Design review of a minibinder against TniB

The binder covered a largely helical surface of the TniB protein from Burkholderiaceae, where aromatic and aliphatic side chains lay beside a short glycine-containing loop and several arginines and lysines. The binder itself had 63 residues and three helices. Nothing here was measured: both the structures and the outcomes came from computational prediction.

Target sequence: MKKNNAKAESSKDIRTAFIKFPHIVRILAALDRLYDYQCDNEDPEHIILLGESGVGKSTLVKRYARQHPRIEHDEYTEVPVLYMRIGPKPTRKALAQKSLEMLGDLLWFRGTEPQLTARFIGLLRTCRVRLVIVDEANHLVDGTGKKTLHTAADWFKCVIDDSKISYVFVGIPRVKRLLATNDQLRGRLREVIQIDRFSVANESAELEFRSALKNFKICMGDLPAIDISGATITRLFAFATDGRVRDICKLLARAVELAYAQPDPGLTDKVLAEAFRTVIYSGAPDNRNPFHETFNEMPLVKNDEPFAPEDH

Starting binder sequence: MDDNEETVNSYLFVFYMFLQYFDDDDELWELYQKYKDLNADDKEKIEKMKKDFFKWFKKFLKR

Computed backbone of the complex, before any changes:
């Protein structure tokens, strides 16, 4: 049997942009293995992709799906990658309805749960679906009772068994409860992949974070700017953003805006300090602002601070 | 990696990272699609990419 090499090459374009970020390359390679490796003689592989809020897991998988878009042929519609997001408190019927809606079934809202589920499995075949991505999968385990938790997981067990295609479950770490509550899912999941925040916890992580900041510096062009990829200031960025891509992007976008607003345009410590106070920690005391000279070099994890631990 | 290859990779990285924050921005996505296959030897197209990115970015900053 022959694999579709054209699809593997489209994922290669994404990897070129991330050549210095091995964890992203590893995730894309895993998605490609699931997408390309369809063999009649083997059971499909499945993975769980975990990451805390703000680390870019959803965007990564959404962009992967966009690289393998819906294709309208004369005789059928091809949906090589199906992306779906789970809503809160899912029932078996709601999951079946959402799955059909995302496949483009115009009658997704009509029928009993068994009818909807059978139609979904049939449409997976006729649309030639190769990979299903289930985002916000934490809602599968966020039930109010034990029976609710088992019902949603049981639906996916049945769909995985009957569809014979690969699944990717994406969510925050508590999605691991799918593994604890369903032995058959645990046996089917080939690997659990964690997306970590950027950090300065060790030399390899620090070099990765500095490389990311260097990319942002290069994109500032002719704007005079301090070297945000230097070792000392990268550690300050770790405090200011908790290494989260969302916060890094928010901080740098506002800082560049403020830098251009200066009478003498430039990205300085003072500009970064103001950007931090504007978009990360409104009202931050000077000794809790990483870009202020009096910063006390302690994590911003107190109550009411940006990175206070969540009790979930 | 030469300076032009590093520049292309840096811009594509930043496009992708901003798309994680502005994931519904179709203009930014189209910019990424336009330049994702950019050959580092094409200096004229590299400069066009930079101009297009900053044009988008300035519009975004002005709200």
């Amino acid at each position: 049997m022959k694999k579709n090499n054209a699809k593997a090459e489209s994922s290669k374009d994404i990897r070129t942009a991330f050549i210095k970020f091995p964890h992203i390359v590893r995730i894309l390679a895993a998605l490609d293995r699931l997408y390309d490796y369809q063999c009649d003689n083997e059971d499909p592989e499945h993975i769980i992709l975990l990451g805390e809020s703000g680390v870019g897991k959803s965007t990564l998988v959404k962009r992967y799906a966009r690289q393998h878009p819906r294709i309208e042929h004369d005789e059928y519609t091809e949906v090589p990658v199906l992306y779906m997001r789970i809503g809160p408190k899912p029932t078996r019927k709601a999951l079946a309805q959402k799955s059909l809606e995302m496949l483009g079934d115009l009658l997704w809202f009509r029928g009993t749960e068994p009818q909807l589920t059978a139609r979904f499995i049939g449409l997976l075949r006729t649309c030639r679906v190769r990979l299903v991505i289930v985002d916000e999968a934490n809602h599968l385990v966020d039930g109010t009772g034990k029976k609710t938790l088992h019902t949603a997981a049981d639906w996916f067990k049945c769909v995985i068994d009957d569809s014979k295609i690969s699944y990717v479950f994406v969510g925050i770490p508590r999605v691991k409860r799918l593994l604890a509550t369903n032995d058959q899912l645990r046996g089917r999941l080939r690997e659990v992949i964690q997306i970590d925040r950027f950090s300065v916890a060790n030399e390899s992580a620090e070099l990765e974070f500095r490389s990311a900041l260097k990319n942002f510096k290069i994109c500032m062009g002719d704007l005079p700017a301090i070297d945000i990829s230097g070792a000392t200031i990268t550690r300050l960025f770790a405090f200011a953003t908790d290494g989260r891509v969302r916060d890094i992007c928010k901080l740098l976008a506002r800082a560049v805006e403020l830098a251009y607003a200066q009478p003498d345009p430039g990205l300085t410590d003072k500009v970064l300090a103001e950007a931090f106070r504007t978009v990360i920690y409104s009202g931050a005391p000077d000794n809790r602002n990483p870009f202020h000279e009096t910063f006390n070099e302690m994590p911003l994890v107190k109550n009411d601070e940006p990175f206070a631990p969540e009790d979930h | 990696m030469d300076d032009n290859e590093e520049t292309v990779n840096s811009y594509l990285f930043v496009f992708y990272m901003f798309l994680q924050y502005f994931d519904d921005d179709d203009e930014l996505w189209e910019l990424y699609q336009k330049y994702k296959d950019l050959n580092a030897d094409d200096k004229e197209k590299i400069e066009k990419m930079k101009k297009d990115f900053f044009k988008w970015f300035k519009k975004f900053l002005k709200r």

Each round mutated the working design, meaning the best binder up to that point, and only improvements were carried forward.

Round 1 tried Y11→W in the first helix, where the tyrosine rested against target C219. The mutation left a weaker predicted binder. Tryptophan still reached C219, but the binder shifted on the target, suggesting that the larger ring did not fit the original arrangement.

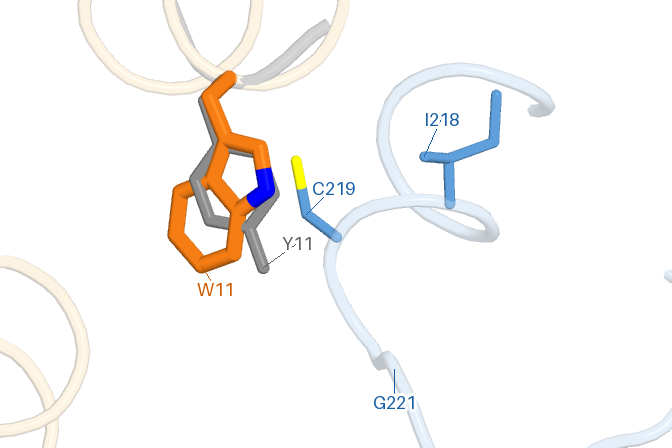
Y11→W beside target I218, C219 and G221, with the old side chain in gray, the new one in orange and target residues in blue. The close-ups each come from a single predicted structure, whose polar contacts are dashed; the discussion ignores those that don't recur across predictions.

Round 2 combined E6→I and Y11→D. Binder E6 had formed a salt bridge with target K214 and touched I218, while Y11 had met target C219. Following these mutations, the binder was predicted to bind more weakly. It moved, I6 found no steady partner, and D11 only grazed target N215 and I218. Losing either the charge pair or the ring could have been responsible.

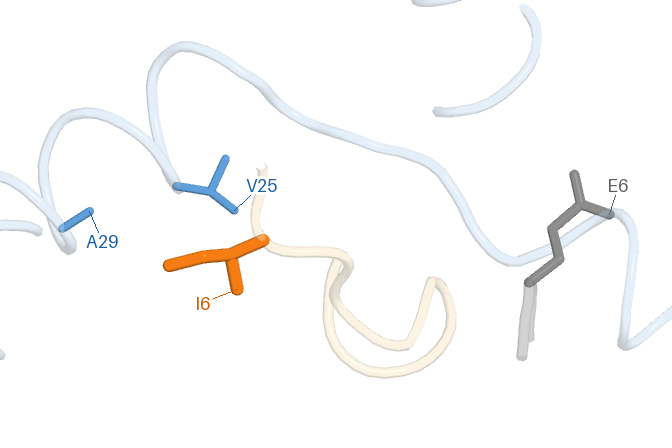
E6→I with target V25 and A29, the old binder laid onto the new pose.

Round 3 paired L12→Y with F13→L in the first helix. L12 had brushed target A17, and F13 had sat among target F18, F21, A212, N215 and F216. Together they yielded a far looser binder in the model. The pose shifted, L13 kept only target F21 and N215, and Y12 scarcely reached target F18. Leucine probably underfilled the aromatic pocket, though the two effects were not separated.

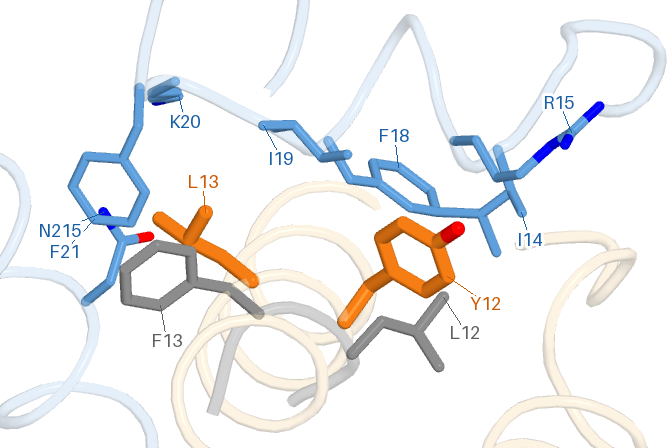
L12→Y and F13→L near target I14, F18, F21 and N215.

Round 4 made M17→W, replacing a first-helix side chain that lay against target F216 and V245. With this mutation, the modelled association seemed to deteriorate. Tryptophan kept both partners and added target F198, A212, I248 and C249. The extra contacts did not explain the decline, although a rigid ring may have crowded a space that suited flexible methionine.

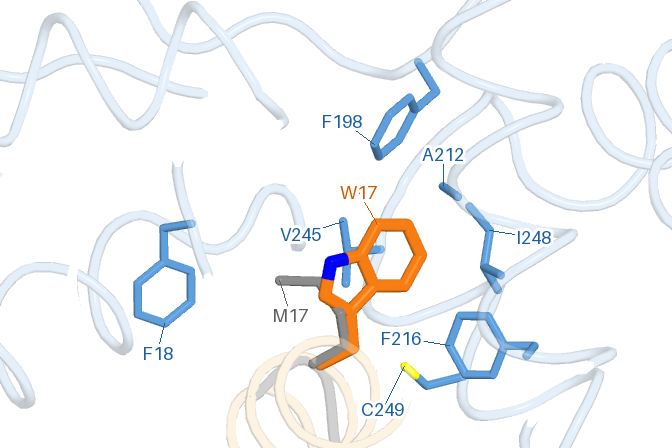
M17→W among target F198, A212, F216, V245, I248 and C249.

Round 5 tested F13→W in the pocket lined by target F18, F21, A212, N215 and F216. The prediction was that engagement would likely be preserved. W13 traded target F18 for F198, and the binder's own F18 lost target F216. The pocket apparently accepted another aromatic ring without benefit, so phenylalanine stayed.

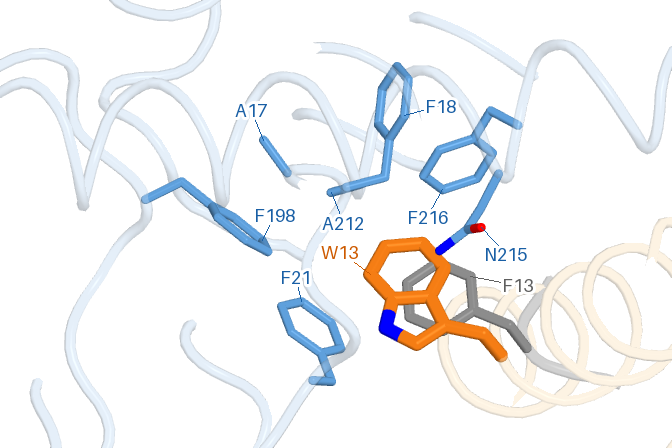
F13→W among target F18, F21, F198, A212, N215 and F216.

Round 6 introduced S10→G in the first helix. The serine had hydrogen-bonded to target N215 and leaned on I218. The takeaway was that predicted binding held steady. Glycine made little contact, but the binder shifted and its Y11 reached target I218, which may have compensated. Serine was retained.

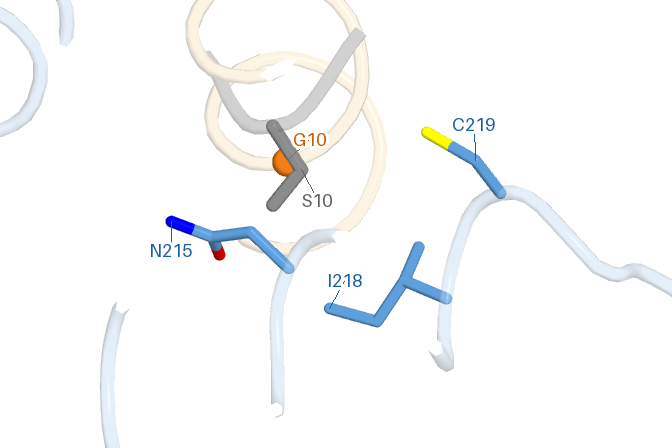
S10→G beside target N215, I218 and C219.

Round 7 combined V14→A and Y16→H in the same helix. V14 had contacted target N215, F216 and C219, and Y16 had contacted target F18 and R63. The pair left a much weaker predicted binder, which could not be placed on the target with confidence. Shrinking both side chains plausibly removed too much packing surface, but neither could be blamed individually.

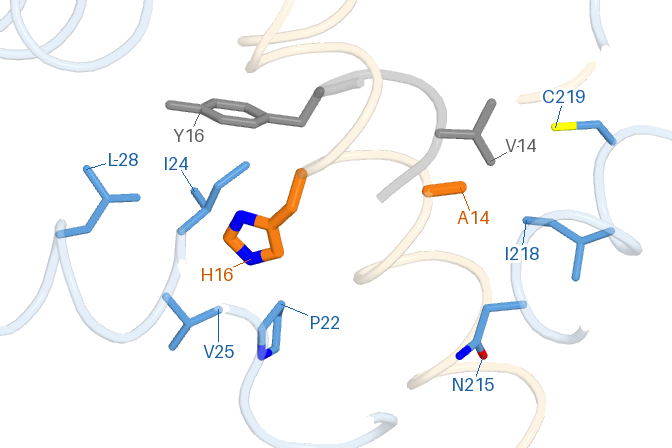
V14→A and Y16→H with target P22, I24, N215, I218 and C219.

Round 8 moved to the third helix with F53→R, where the ring had only skimmed target C219. Following the mutation, the binder was expected to bind more weakly. Arginine touched C219 and binder F54 reached target Y260, but binder V14 lost target N215 and binder Y21 lost target C249. A charge near this hydrophobic patch may have unsettled the first helix.

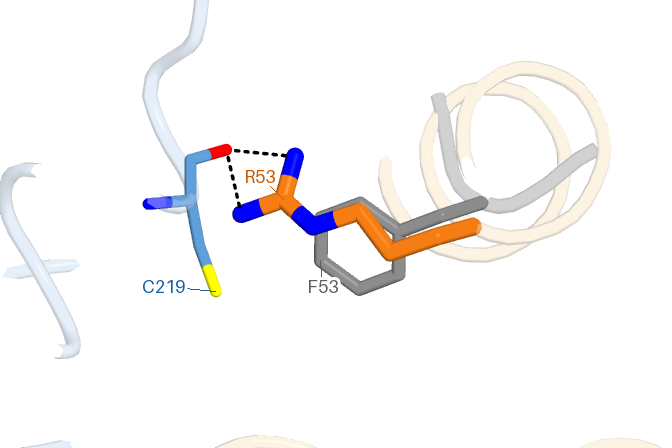
F53→R next to target C219.

Round 9 tried Y21→V at the end of the first helix, where tyrosine lay against target R246, C249 and K250. It yielded a tighter predicted binder and entered the working design. Valine exchanged target K250 for V245, and binder M17 gained target F198. The compact side chain probably let the helix settle better against hydrophobic surface.

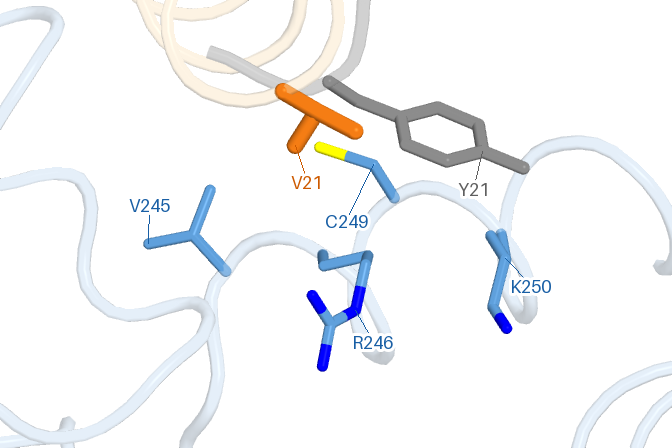
Y21→V beside target V245, R246, C249 and K250.

Round 10 changed its neighbour, Q20→V. Glutamine had touched target G56 and T59, with a backbone hydrogen bond to the latter. With valine, the computed association seemed to hold. Those contacts survived and target V245 was added, while binder M17 lost target F198, perhaps an even trade. The mutation was not kept.

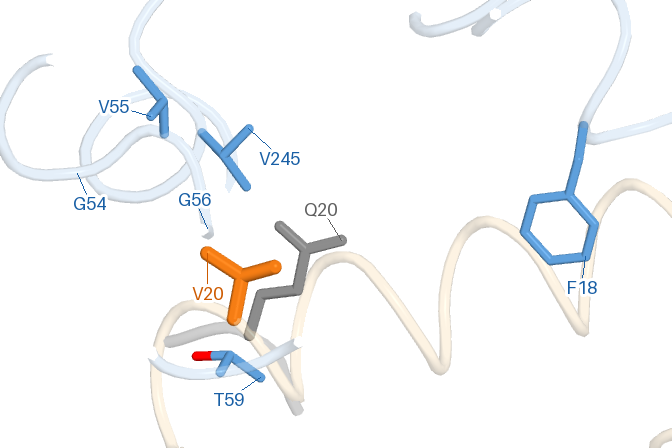
Q20→V near target V55, G56, T59 and V245.

Round 11 paired Q33→E in the second helix with K36→D in the following loop. Q33 had lacked a steady partner, and K36 had only brushed target D13. With both in place, the model indicated that engagement would likely be enhanced, and they joined the working design. E33 formed a salt bridge with target R66, and D36 formed one with target R63. Matching acids to these arginines was the likely reason, though each mutation's share remained unknown.

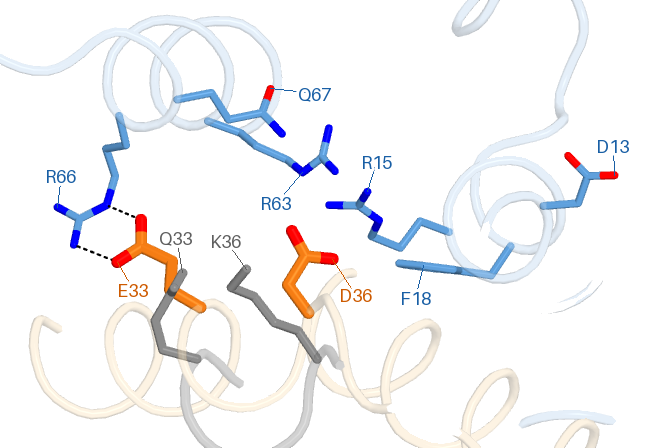
Q33→E and K36→D with target D13, R63, R66 and Q67.

Round 12 made S10→Q, replacing the serine that hydrogen-bonded to target N215 and touched I218. The upshot was that predicted binding deteriorated. Glutamine touched N215 without the hydrogen bond, binder E6 lost target I218, and binder Y11 slid from target C219 to I218. Since glycine had been tolerated earlier, added bulk was a likelier cause than the missing bond.

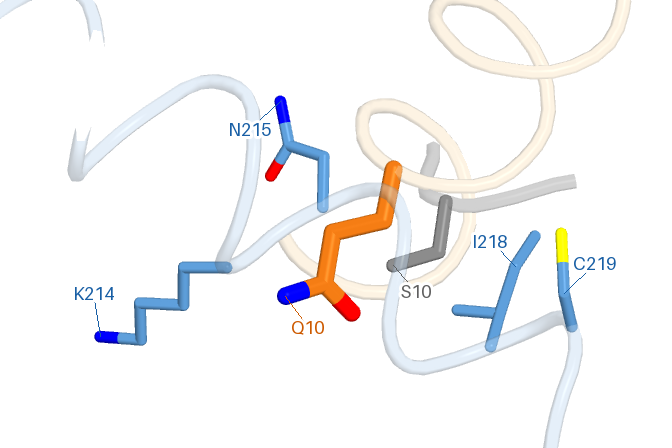
S10→Q beside target K214, N215, I218 and C219.

Round 13 tested D36→E, lengthening the acid paired with target R63. This left an equally good binder in the prediction. The salt bridge persisted, suggesting that the loop could present either acid, and aspartate stayed.

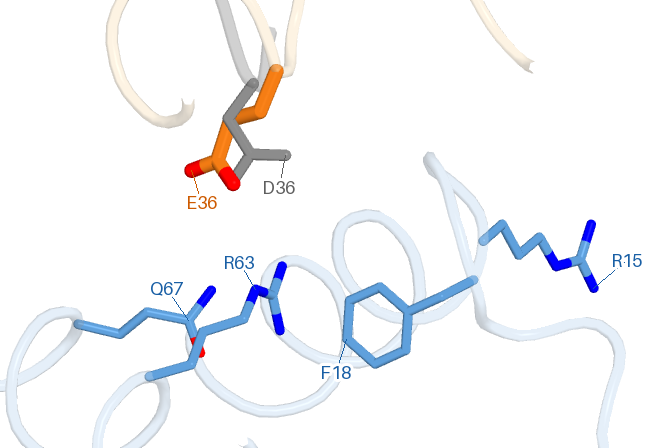
D36→E near target R15, F18, R63 and Q67.

Round 14 tried F13→I, where the ring by then contacted target F21, A212 and N215. Following the mutation, the modelled binder bound more weakly. Isoleucine reached target F18 and N215 but lost F21 and A212. Taken with the leucine and tryptophan results, this pointed to a pocket that preferred a large aromatic side chain.

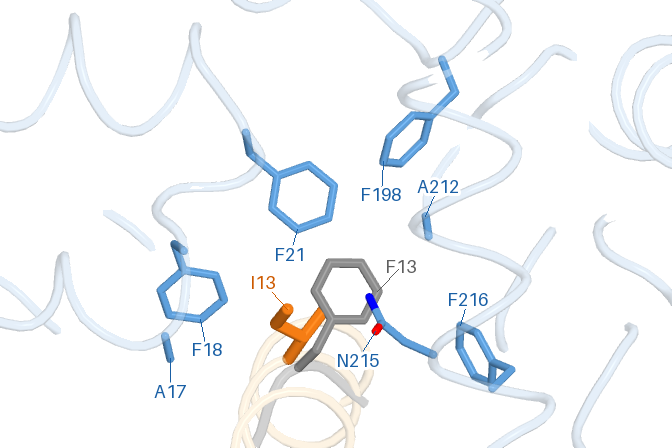
F13→I among target F18, F21, A212, N215 and F216.

Round 15 applied Y11→L to the tyrosine resting on target C219. It yielded a looser predicted binder. Leucine settled on target I218, which binder E6 no longer touched. Farther away, binder D24 lost a salt bridge with target R85, and binder L61 lost target E257. As tryptophan had also fared worse, tyrosine's shape or hydroxyl seemed to matter more than hydrophobicity alone.

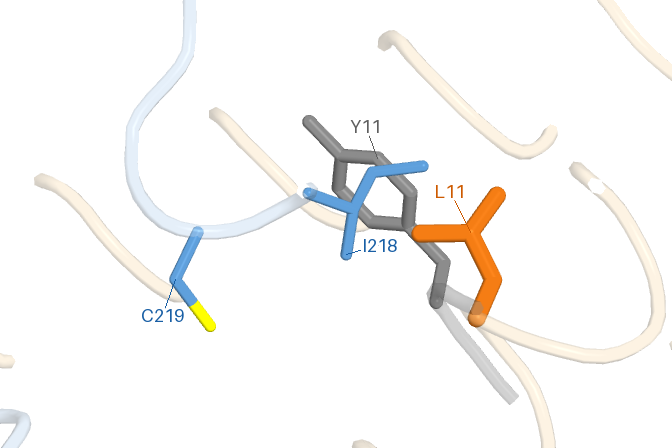
Y11→L beside target I218 and C219.

Round 16 combined E5→D and L19→W in the first helix. E5 had hydrogen-bonded to the target's S10, and L19 had made a backbone hydrogen bond to target T59. With the pair, the predicted association seemed to worsen. D5 had no steady contact, W19 lay against target T59 and R63, and binder M17 lost target F198. The shorter acid, the bulkier ring or both may have been at fault.

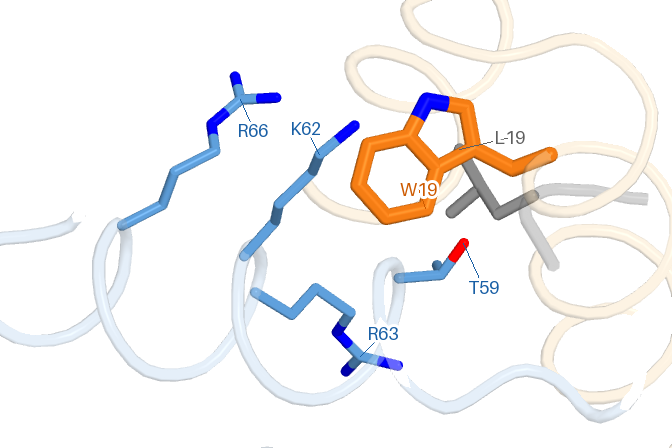
L19→W near target T59, K62, R63 and R66.

Round 17 made Q20→A, where glutamine then touched target G56, T59 and V245. The prediction was that engagement would likely be enhanced, and alanine was adopted. A20 made only a backbone hydrogen bond to target T59. However, binder Y16 left target R63, gaining contact with target F18 and a hydrogen bond to the backbone of target G56, while binder N9 reached target A17. Alanine may have cleared room for Y16 that valine had not, although valine was tested in an earlier working design.

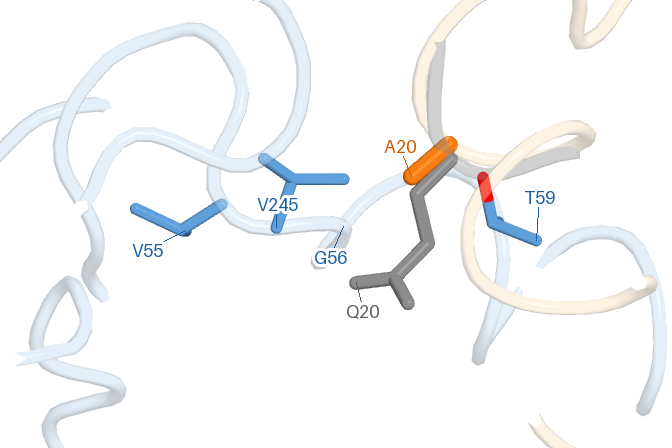
Q20→A beside target V55, G56, T59 and V245.

The best design overall carried Q20→A, Y21→V, Q33→E and K36→D. It was predicted to bind far better than the starting design, and its interface was modelled with confidence.

Final binder sequence: MDDNEETVNSYLFVFYMFLAVFDDDDELWELYEKYDDLNADDKEKIEKMKKDFFKWFKKFLKR

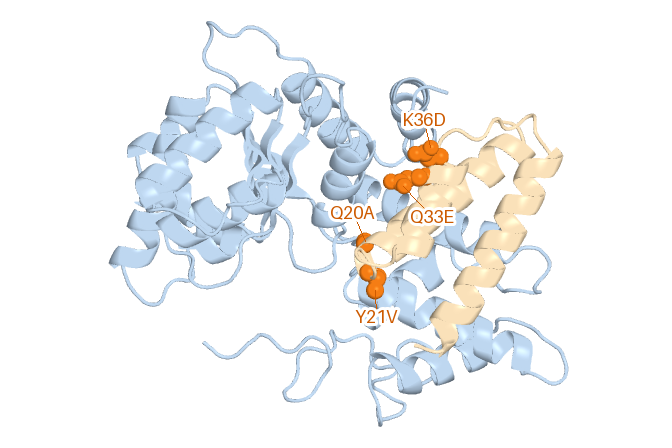
The whole final complex, with the target in pale blue, the binder in pale orange and side chains that differ from the start as orange spheres.

The predictions favored an interface carried by the binder's first helix. They preferred an aromatic ring at position 13, facing target F18, F21 and A212, and methionine over tryptophan at 17, against target F198, F216 and V245. Tyrosine did best at 11, where it ended up hydrogen-bonded to the backbone of target C219. Binder V14 and Y16 appeared worth preserving, though they were only changed together. Small side chains suited the rest of this face: serine or glycine at 10, alanine at 20 and valine at 21.

Around that helix, the predictions favored acids at binder positions 33 and 36, facing target R66 and R63, although only E33 kept its salt bridge in the final model. Binder E6 paired with target K214, and binder D23 with target K62 and R85. Binder F57, F60 and L61, never mutated, covered the surface around target A253. The models disfavored aliphatic replacements at binder positions 11 and 13, extra bulk at 10 and 17, and arginine at 53. On this surface, a side chain that fitted its space was predicted to serve better than one that simply touched more of the target.